The target is an archaeal thioredoxin.

Target sequence: MADAESGTLETMRPNPAWDADSYADAVETLSEEGLVFRIWGGDWCKDCRNQLPDFGAALRAAEVPEDRIHHHPVEKEEDGSKTGPLVEEYDIELIPTVVVERDGEEVARFVEEARVSIAVYLADELRS

Starting minibinder sequence: SLKYRDYTDEQLADESLRTQWAARRYYDRLADKNLSRRERREAQRKAEEYGAEIRELQAERLELEQEWLRERHQ

The predicted pose of the binder on its target:
């Protein structure tokens, strides 16, 4: 079931030219049954615009059902803090942040940026 | 690719973002059932041009990602 109460991140719309075959190992790892993906971000945020469309494409290629993908748009206050759904509960300070849950437990987390794409980073974390 | 050979990681990311968002107009138009034949042909041509550039940029990023994975696991 889609989480209609969380809002929608336009930056999560899949990059239509993303080459899933080049990322087949990451896609396979992200396709594990039961994984839940929570994404905190903002369409105003450059790092989100740079990274989330490719992650959206990876989740589509992995055929993750919409009811296991939760968008959590955040707003940035003048003091730099972030406000939005579950920000305090998940201790979200930087965006984009992606949390992967298995059976209700957090099993991986990507925060803000890395040398590699979100899908590659999370898949590597999940396999280790 | 020789086209992006001397780009930094930041330059590659900026170019990828610019190209993807410029191309999205044409990808969205192809989903429109009310497009005329002429409009569809133009959108298809543009989508192919941007798609090829996006795939080339992605190939450069993949090389960097494979290097990172090798370094991480040594």
């Amino acid at each position: 079931m889609a989480d209609a109460e969380s809002g929608t991140l336009e930056t999560m719309r899949p990059n239509p030219a993303w080459d899933a075959d080049s990322y087949a190992d990451a896609v396979e790892t992200l396709s594990e049954e039961g994984l839940v993906f929570r994404i905190w971000g903002g369409d105003w945020c450059k790092d989100c615009r740079n990274q989330l469309p490719d992650f959206g494409a990876a989740l589509r290629a992995a055929e993750v059902p919409e009811d296991r993908i939760h968008h959590h748009p955040v707003e940035k206050e003048e003091d730099g803090s972030k406000t939005g759904p579950l920000v305090e509960e998940y201790d979200i300070e930087l965006i984009p942040t992606v949390v992967v849950e298995r059976d209700g437990e957090e099993v991986a987390r990507f925060v803000e940026e890395a040398r590699v794409s979100i899908a590659v980073y999370l898949a590597d974390e999940l396999r280790s | 690719s020789l086209k992006y050979r001397d780009y930094t990681d930041e330059q590659l990311a900026d170019e990828s973002l610019r190209t993807q968002w410029a191309a999205r107009r044409y990808y969205d138009r192809l989903a429109d059932k009310n497009l005329s034949r002429r409009e569809r042909r133009e959108a298809q041509r543009k989508a192919e041009e941007y798609g090829a550039e996006i795939r080339e940029l992605q190939a450069e990023r993949l090389e960097l990602e494979q290097e990172w994975l090798r370094e991480r696991h040594q």

All structures and outcomes here are computed, and none has been confirmed by experiment.

The first variant, L69A in the binder's second helix, ranks worse than the starting design, which remains the baseline. The leucine rests against V120 and D124 on a target helix, while alanine is too short to keep a steady contact. Binder W68 picks up target V120, but this apparently does not replace the leucine's nonpolar bulk.

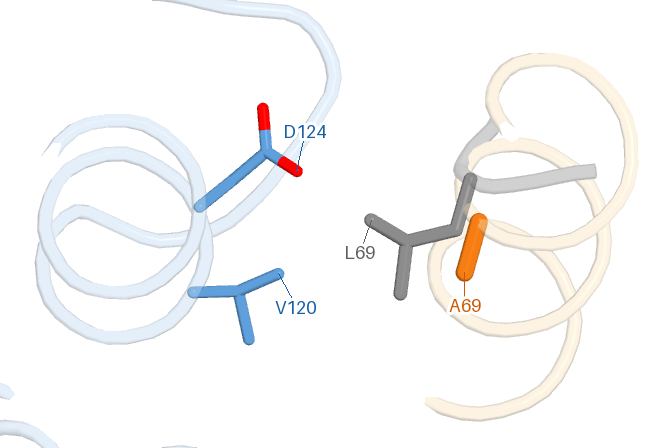
L69A beside target V120 and D124, with the old side chain in gray, the new one in orange and the target's residues in blue. Throughout, dashed lines are the polar contacts of just the one model drawn; the discussion ignores those that don't recur across predictions.

R24T, in the first helix, is also inferior by the score. The arginine lies against R13 in a target loop, even though both are positively charged. With threonine, the model cannot settle on a reliable pose, so there are no new contacts to interpret. The arginine may contribute more than the pairing of like charges suggests.

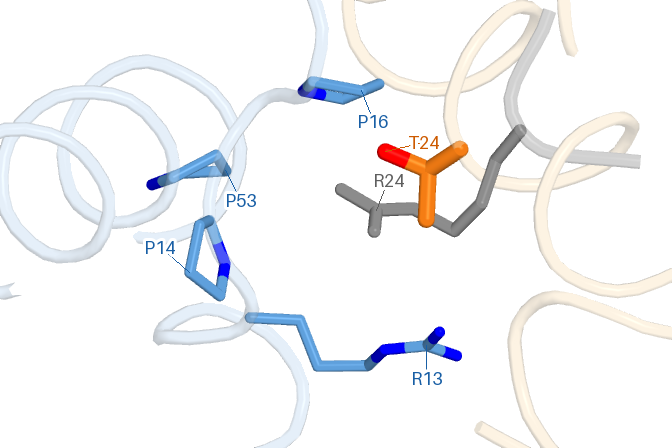
R24T with target R13, P14, P16 and P53.

Q20Y, one turn earlier in that helix, ranks far better and becomes the baseline. Tyrosine touches the same target residues as glutamine, N15 in the loop and P53 in a helix, but offers them a broad, rigid ring of a kind that suits proline. Nearby, binder L17 gains contact with target K46, and binder W21 meets target T11 and hydrogen bonds to the backbone of target R49. A salt bridge from binder R61 to target D54 is lost. The ring probably fills the site more fully and helps seat the surrounding helix.

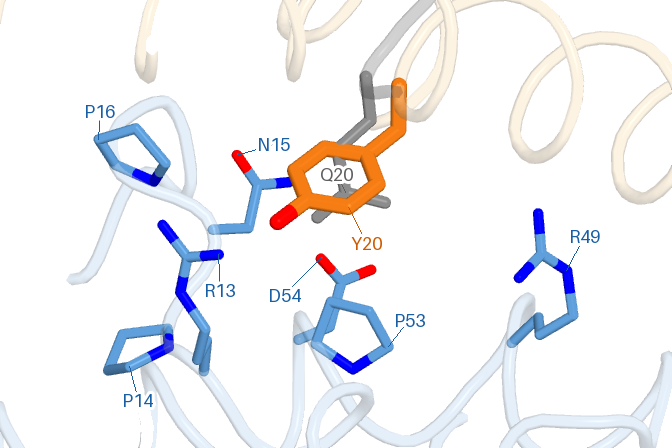
Q20Y among target R13, P14, N15, P16, R49, P53 and D54.

With L17W, also in the first helix, the binder is much less likely to bind, by the model. Leucine spans target K46, R49 and N50, whereas tryptophan touches only R49. Binder W21 also loses its hold on target T11 and R49, including the backbone hydrogen bond. New contacts from binder A13 to target N50 and from binder Y20 to target P16 do not compensate. The larger ring seems to shift a helix that leucine allows to sit closely.

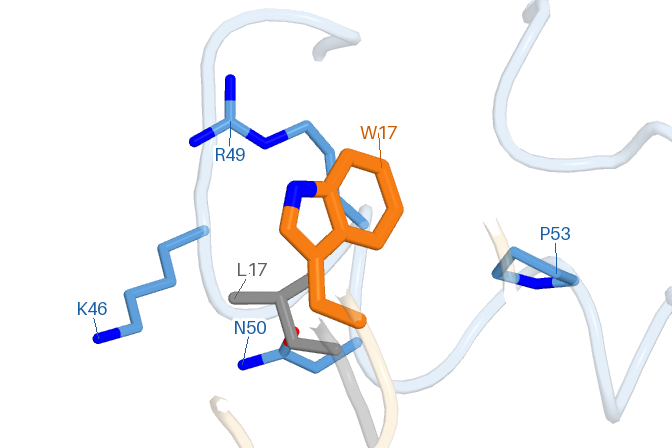
L17W next to target K46, R49, N50 and P53.

In the second helix, Q58F ranks far worse. Glutamine lies against W18 in the target loop and hydrogen bonds to the backbone of target D19. Phenylalanine keeps the W18 contact and reaches target D54, and binder R61 regains its salt bridge to that aspartate. The ring cannot make the backbone hydrogen bond, however, and that loss is a likely cause of the decline.

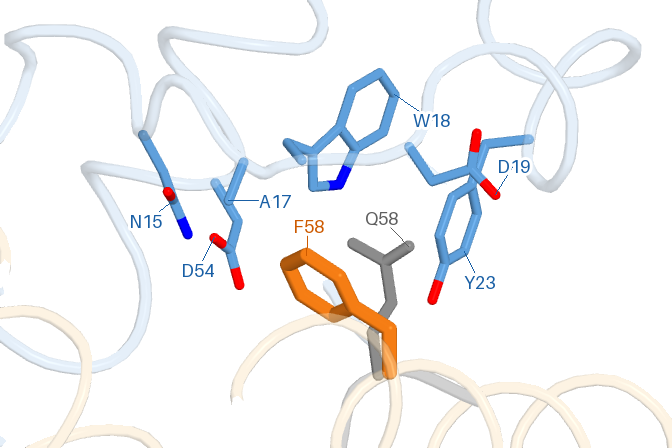
Q58F with target N15, A17, W18, D19, Y23 and D54.

Q58E, at the same position, is likewise far inferior by the score. No dependable pose emerges, so any explanation rests on chemistry alone. Glutamate has nearly the shape of glutamine, but it cannot donate a hydrogen bond and would bring a negative charge toward target D19 and D54. Both substitutions at 58 are consistent with a need for the neutral amide.

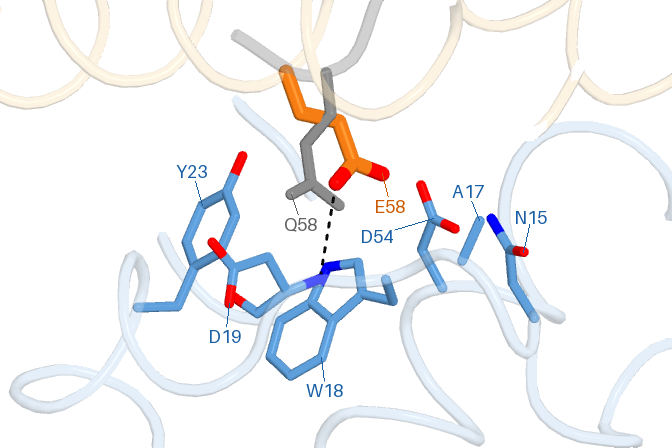
Q58E with target N15, A17, W18, D19, Y23 and D54.

E71V, near the end of the second helix, leaves the ranking about the same and is not carried forward. The glutamate forms a salt bridge with R115 in a target loop, and valine has no lasting contact. Meanwhile, binder D9 pairs with R115, and binder R24 hydrogen bonds to the backbone of target E10. The original bridge appears either minor or replaceable.

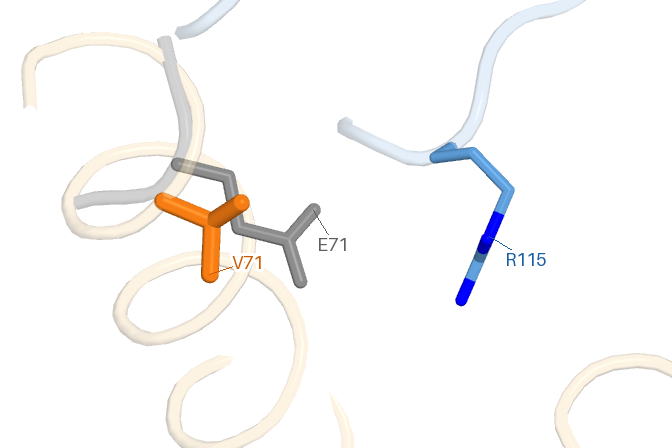
E71V beside target R115.

The variant E65Q, in the same helix, ranks worse. Glutamate hydrogen bonds to target Y23 and to both the side chain and backbone of target S117, while lying against target Y23 and V116. Glutamine keeps the S117 bonds and the V116 contact but loses the tyrosine altogether, and the bridge from binder E71 to target R115 also goes. A carboxylate accepts hydrogen bonds through both oxygens, which probably lets it serve this cluster of donors better than an amide can.

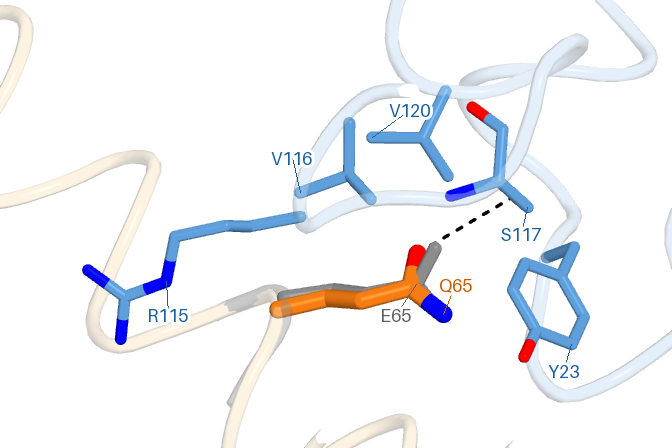
E65Q among target Y23, R115, V116, S117 and V120.

Back in the first helix, R24Y makes the binder much less likely to bind, by the model. In this baseline, the arginine forms a salt bridge with target E10 as well as lying along target R13. Tyrosine removes the clash of charges, hydrogen bonds to R13 and touches target P16, but it gives up the E10 bridge. Binder L17 also loses target K46, and binder W21 loses target R49. Gains on the second helix, from binder R61 to target D54 and binder E65 to target V120, do not offset this. The ring may satisfy its immediate neighbors while unsettling the rest of the first helix.

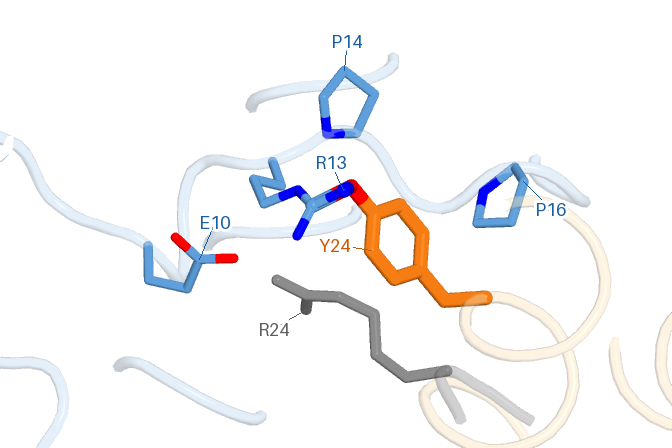
R24Y with target E10, R13, P14 and P16.

Y20F is inferior to the baseline by the score. Phenylalanine meets target N15 and P53 just as tyrosine does, so the contacts do not explain the difference. The hydroxyl seems to add something, perhaps by suiting the polar surroundings, although no hydrogen bond from it is seen.

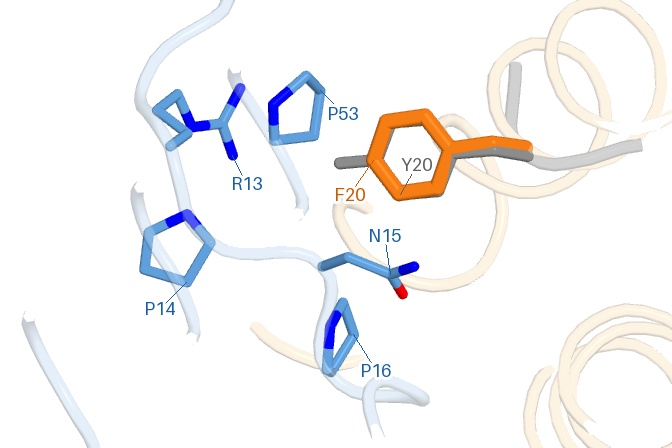
Y20F among target R13, P14, N15, P16 and P53.

The score is essentially unmoved by Q11E, early in the first helix, and the baseline stays as it is. Neither side chain holds a contact with the target, so the added negative charge presumably has little to act on.

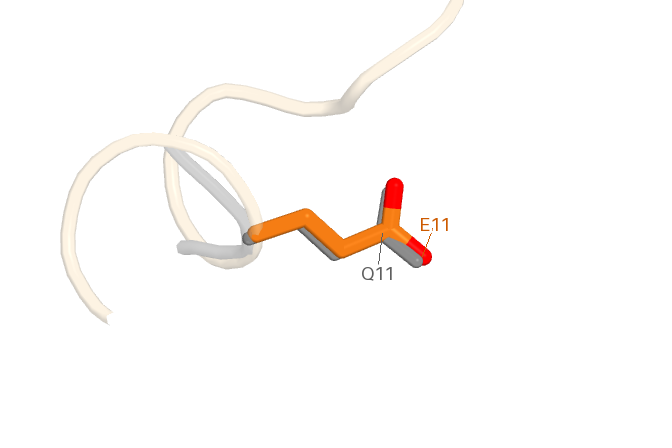
Q11E, with no target residue close enough to be drawn.

Y20E ranks far worse. Glutamate gains a hydrogen bond to target N15 and still lies against it, but it loses target P53. It also places a negative charge in the neighborhood of target D54. Together, the residues tried at 20 suggest that a ring covering the proline is worth more than an added polar bond, with tyrosine the preferred ring.

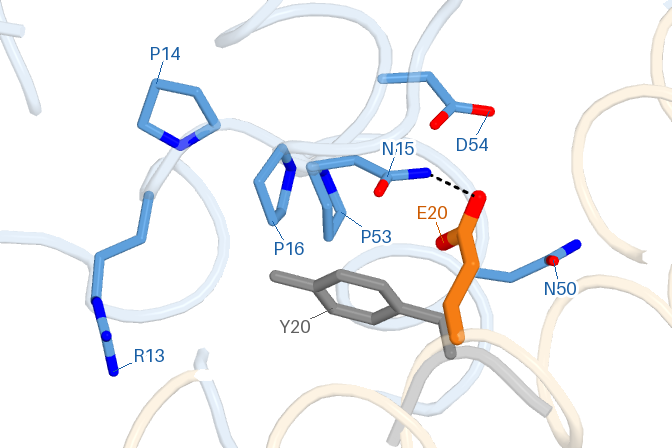
Y20E with target R13, P14, N15, P16, N50, P53 and D54.

By the model, R55F in the second helix leaves the binder less likely to bind. The arginine only grazes target A17, and phenylalanine only grazes target D19, so these faint contacts say little about the outcome. A positive, flexible side chain may simply suit the surroundings of that aspartate better than a nonpolar ring does.

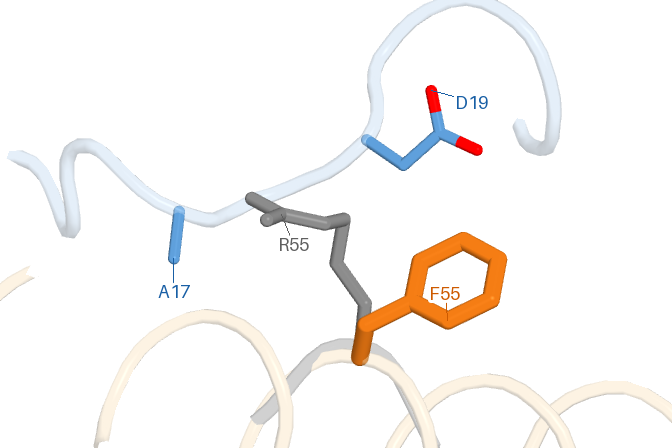
R55F near target A17 and D19.

A23Y, in the binder's first helix, is superior by the score and becomes the baseline, joining Q20Y. Alanine makes no consistent contact, whereas tyrosine reaches P16 and A17 in the target loop. Binder R24 now touches P16 as well, while the bridge from binder E71 to target R115 drops away. The gain probably comes from covering a small nonpolar patch that alanine cannot reach.

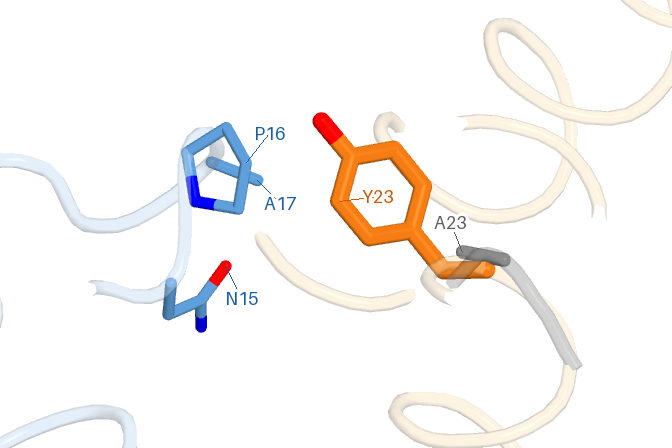
A23Y next to target N15, P16 and A17.

A13D, further toward the start of that helix, ranks about level with the baseline and is not kept. Alanine and aspartate each just brush target N50. The position seems to lie at the rim of the interface, where a charge is tolerated but finds no firm partner.

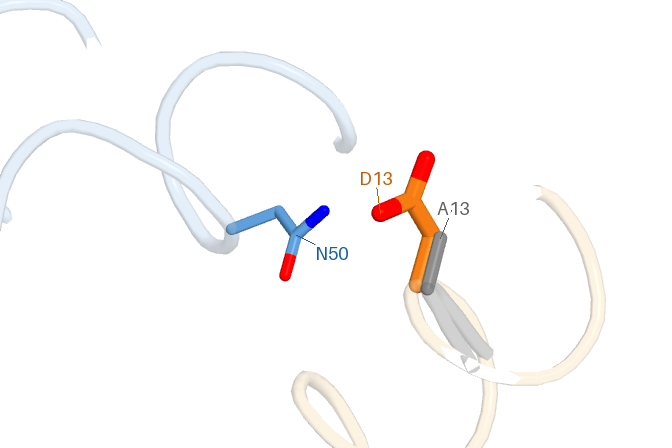
A13D beside target N50.

In the second helix, I54V makes no clear difference to the score, so isoleucine stays. Both branched side chains rest against target A17. Valine is one carbon smaller, and that carbon appears unnecessary for this contact.

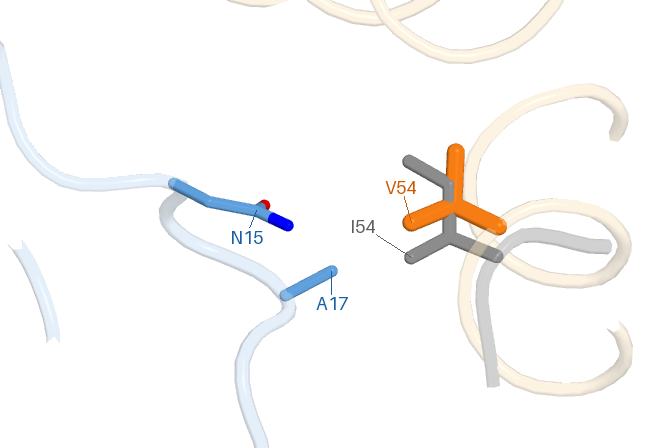
I54V with target N15 and A17.

With Y27F, in the first helix, the binder is about as likely to bind as before, by the model, and the tyrosine is retained. Either ring sits against target P16. Here the ring seems to do the work, in contrast to binder position 20, where removing the same hydroxyl carries a cost.

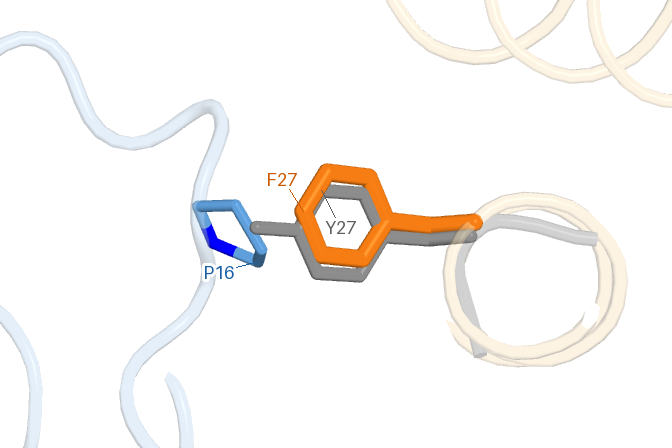
Y27F beside target P16.

R24I ranks far worse. In the current baseline, the arginine lies against target R13 and P16 and hydrogen bonds to the backbone of target P14. Isoleucine keeps only P16. Binder W21 also loses target T11, although binder E71 recovers its bridge to target R115. With threonine, tyrosine and isoleucine all falling short, the position seems to need arginine's combination of a long, flexible chain and a tip that donates hydrogen bonds.

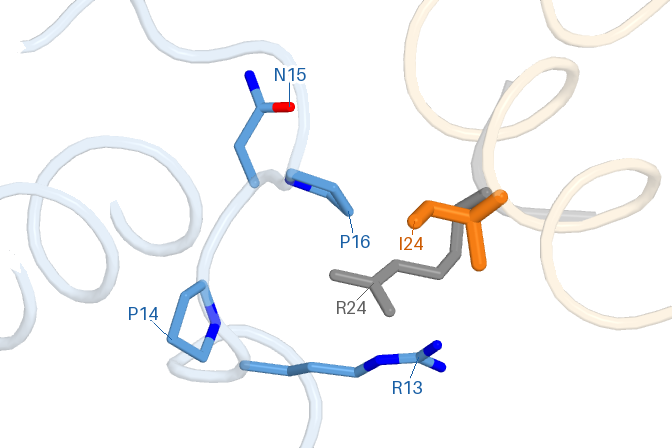
R24I among target R13, P14, N15 and P16.

R61H, in the second helix, is roughly tied with the baseline by the score and is not adopted. The arginine here lies against target S117, while histidine only skims target Y23, and the bridge from binder E71 to target R115 reappears. Binder R61 changes partners from one design to another, which suggests that it is not an anchor.

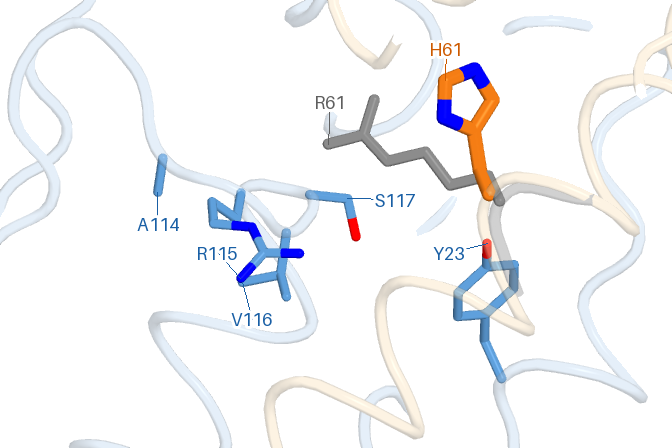
R61H with target Y23, A114, R115, V116 and S117.

The best design overall carries Q20Y and A23Y. It ranks far better than the starting design, and its interface is predicted with confidence.

Final sequence: SLKYRDYTDEQLADESLRTYWAYRRYYDRLADKNLSRRERREAQRKAEEYGAEIRELQAERLELEQEWLRERHQ

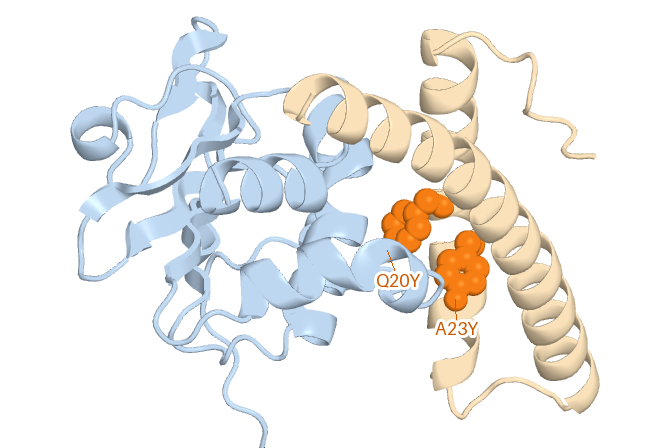
The whole final complex, with the target in pale blue, the binder in pale orange and the side chains that differ from the start as orange spheres.

The predictions favor a binder that covers the target's R13 to A17 loop and neighboring P53 with aromatic rings. Tyrosine is preferred at binder position 20, against target N15 and P53, where phenylalanine does less well and glutamate much less well. Tyrosine at binder 23 extends the cover over target P16 and A17, and either tyrosine or phenylalanine serves at 27. Among these rings, the model favors arginine at binder 24 despite the like charge of target R13. It also prefers leucine to tryptophan at binder 17, against target K46, R49 and N50, where the extra bulk appears to dislodge binder W21.

On the second helix, the predictions favor specific polar partners: glutamine at 58 for the backbone of target D19, and glutamate at 65 for target Y23 and S117. Swapping amide for acid, or the reverse, is unfavorable at these positions. Leucine is preferred to alanine at binder 69, over target V120, and arginine to phenylalanine at binder 55. The final model also has salt bridges from binder D14, D28 and R72 to target K46, R13 and D124 respectively, along with contacts from binder W21, L62, W68 and H73, but no variant tests these positions directly.

Binder positions 11, 13, 54, 61 and 71 each tolerate the substitution tried, and the salt bridges from 61 and 71 come and go without tracking the outcome. The predictions favor adding a ring where it reaches uncovered proline or alanine surface on the target, and they argue against one that crowds a close fit or replaces a side chain that hydrogen bonds to the target's backbone.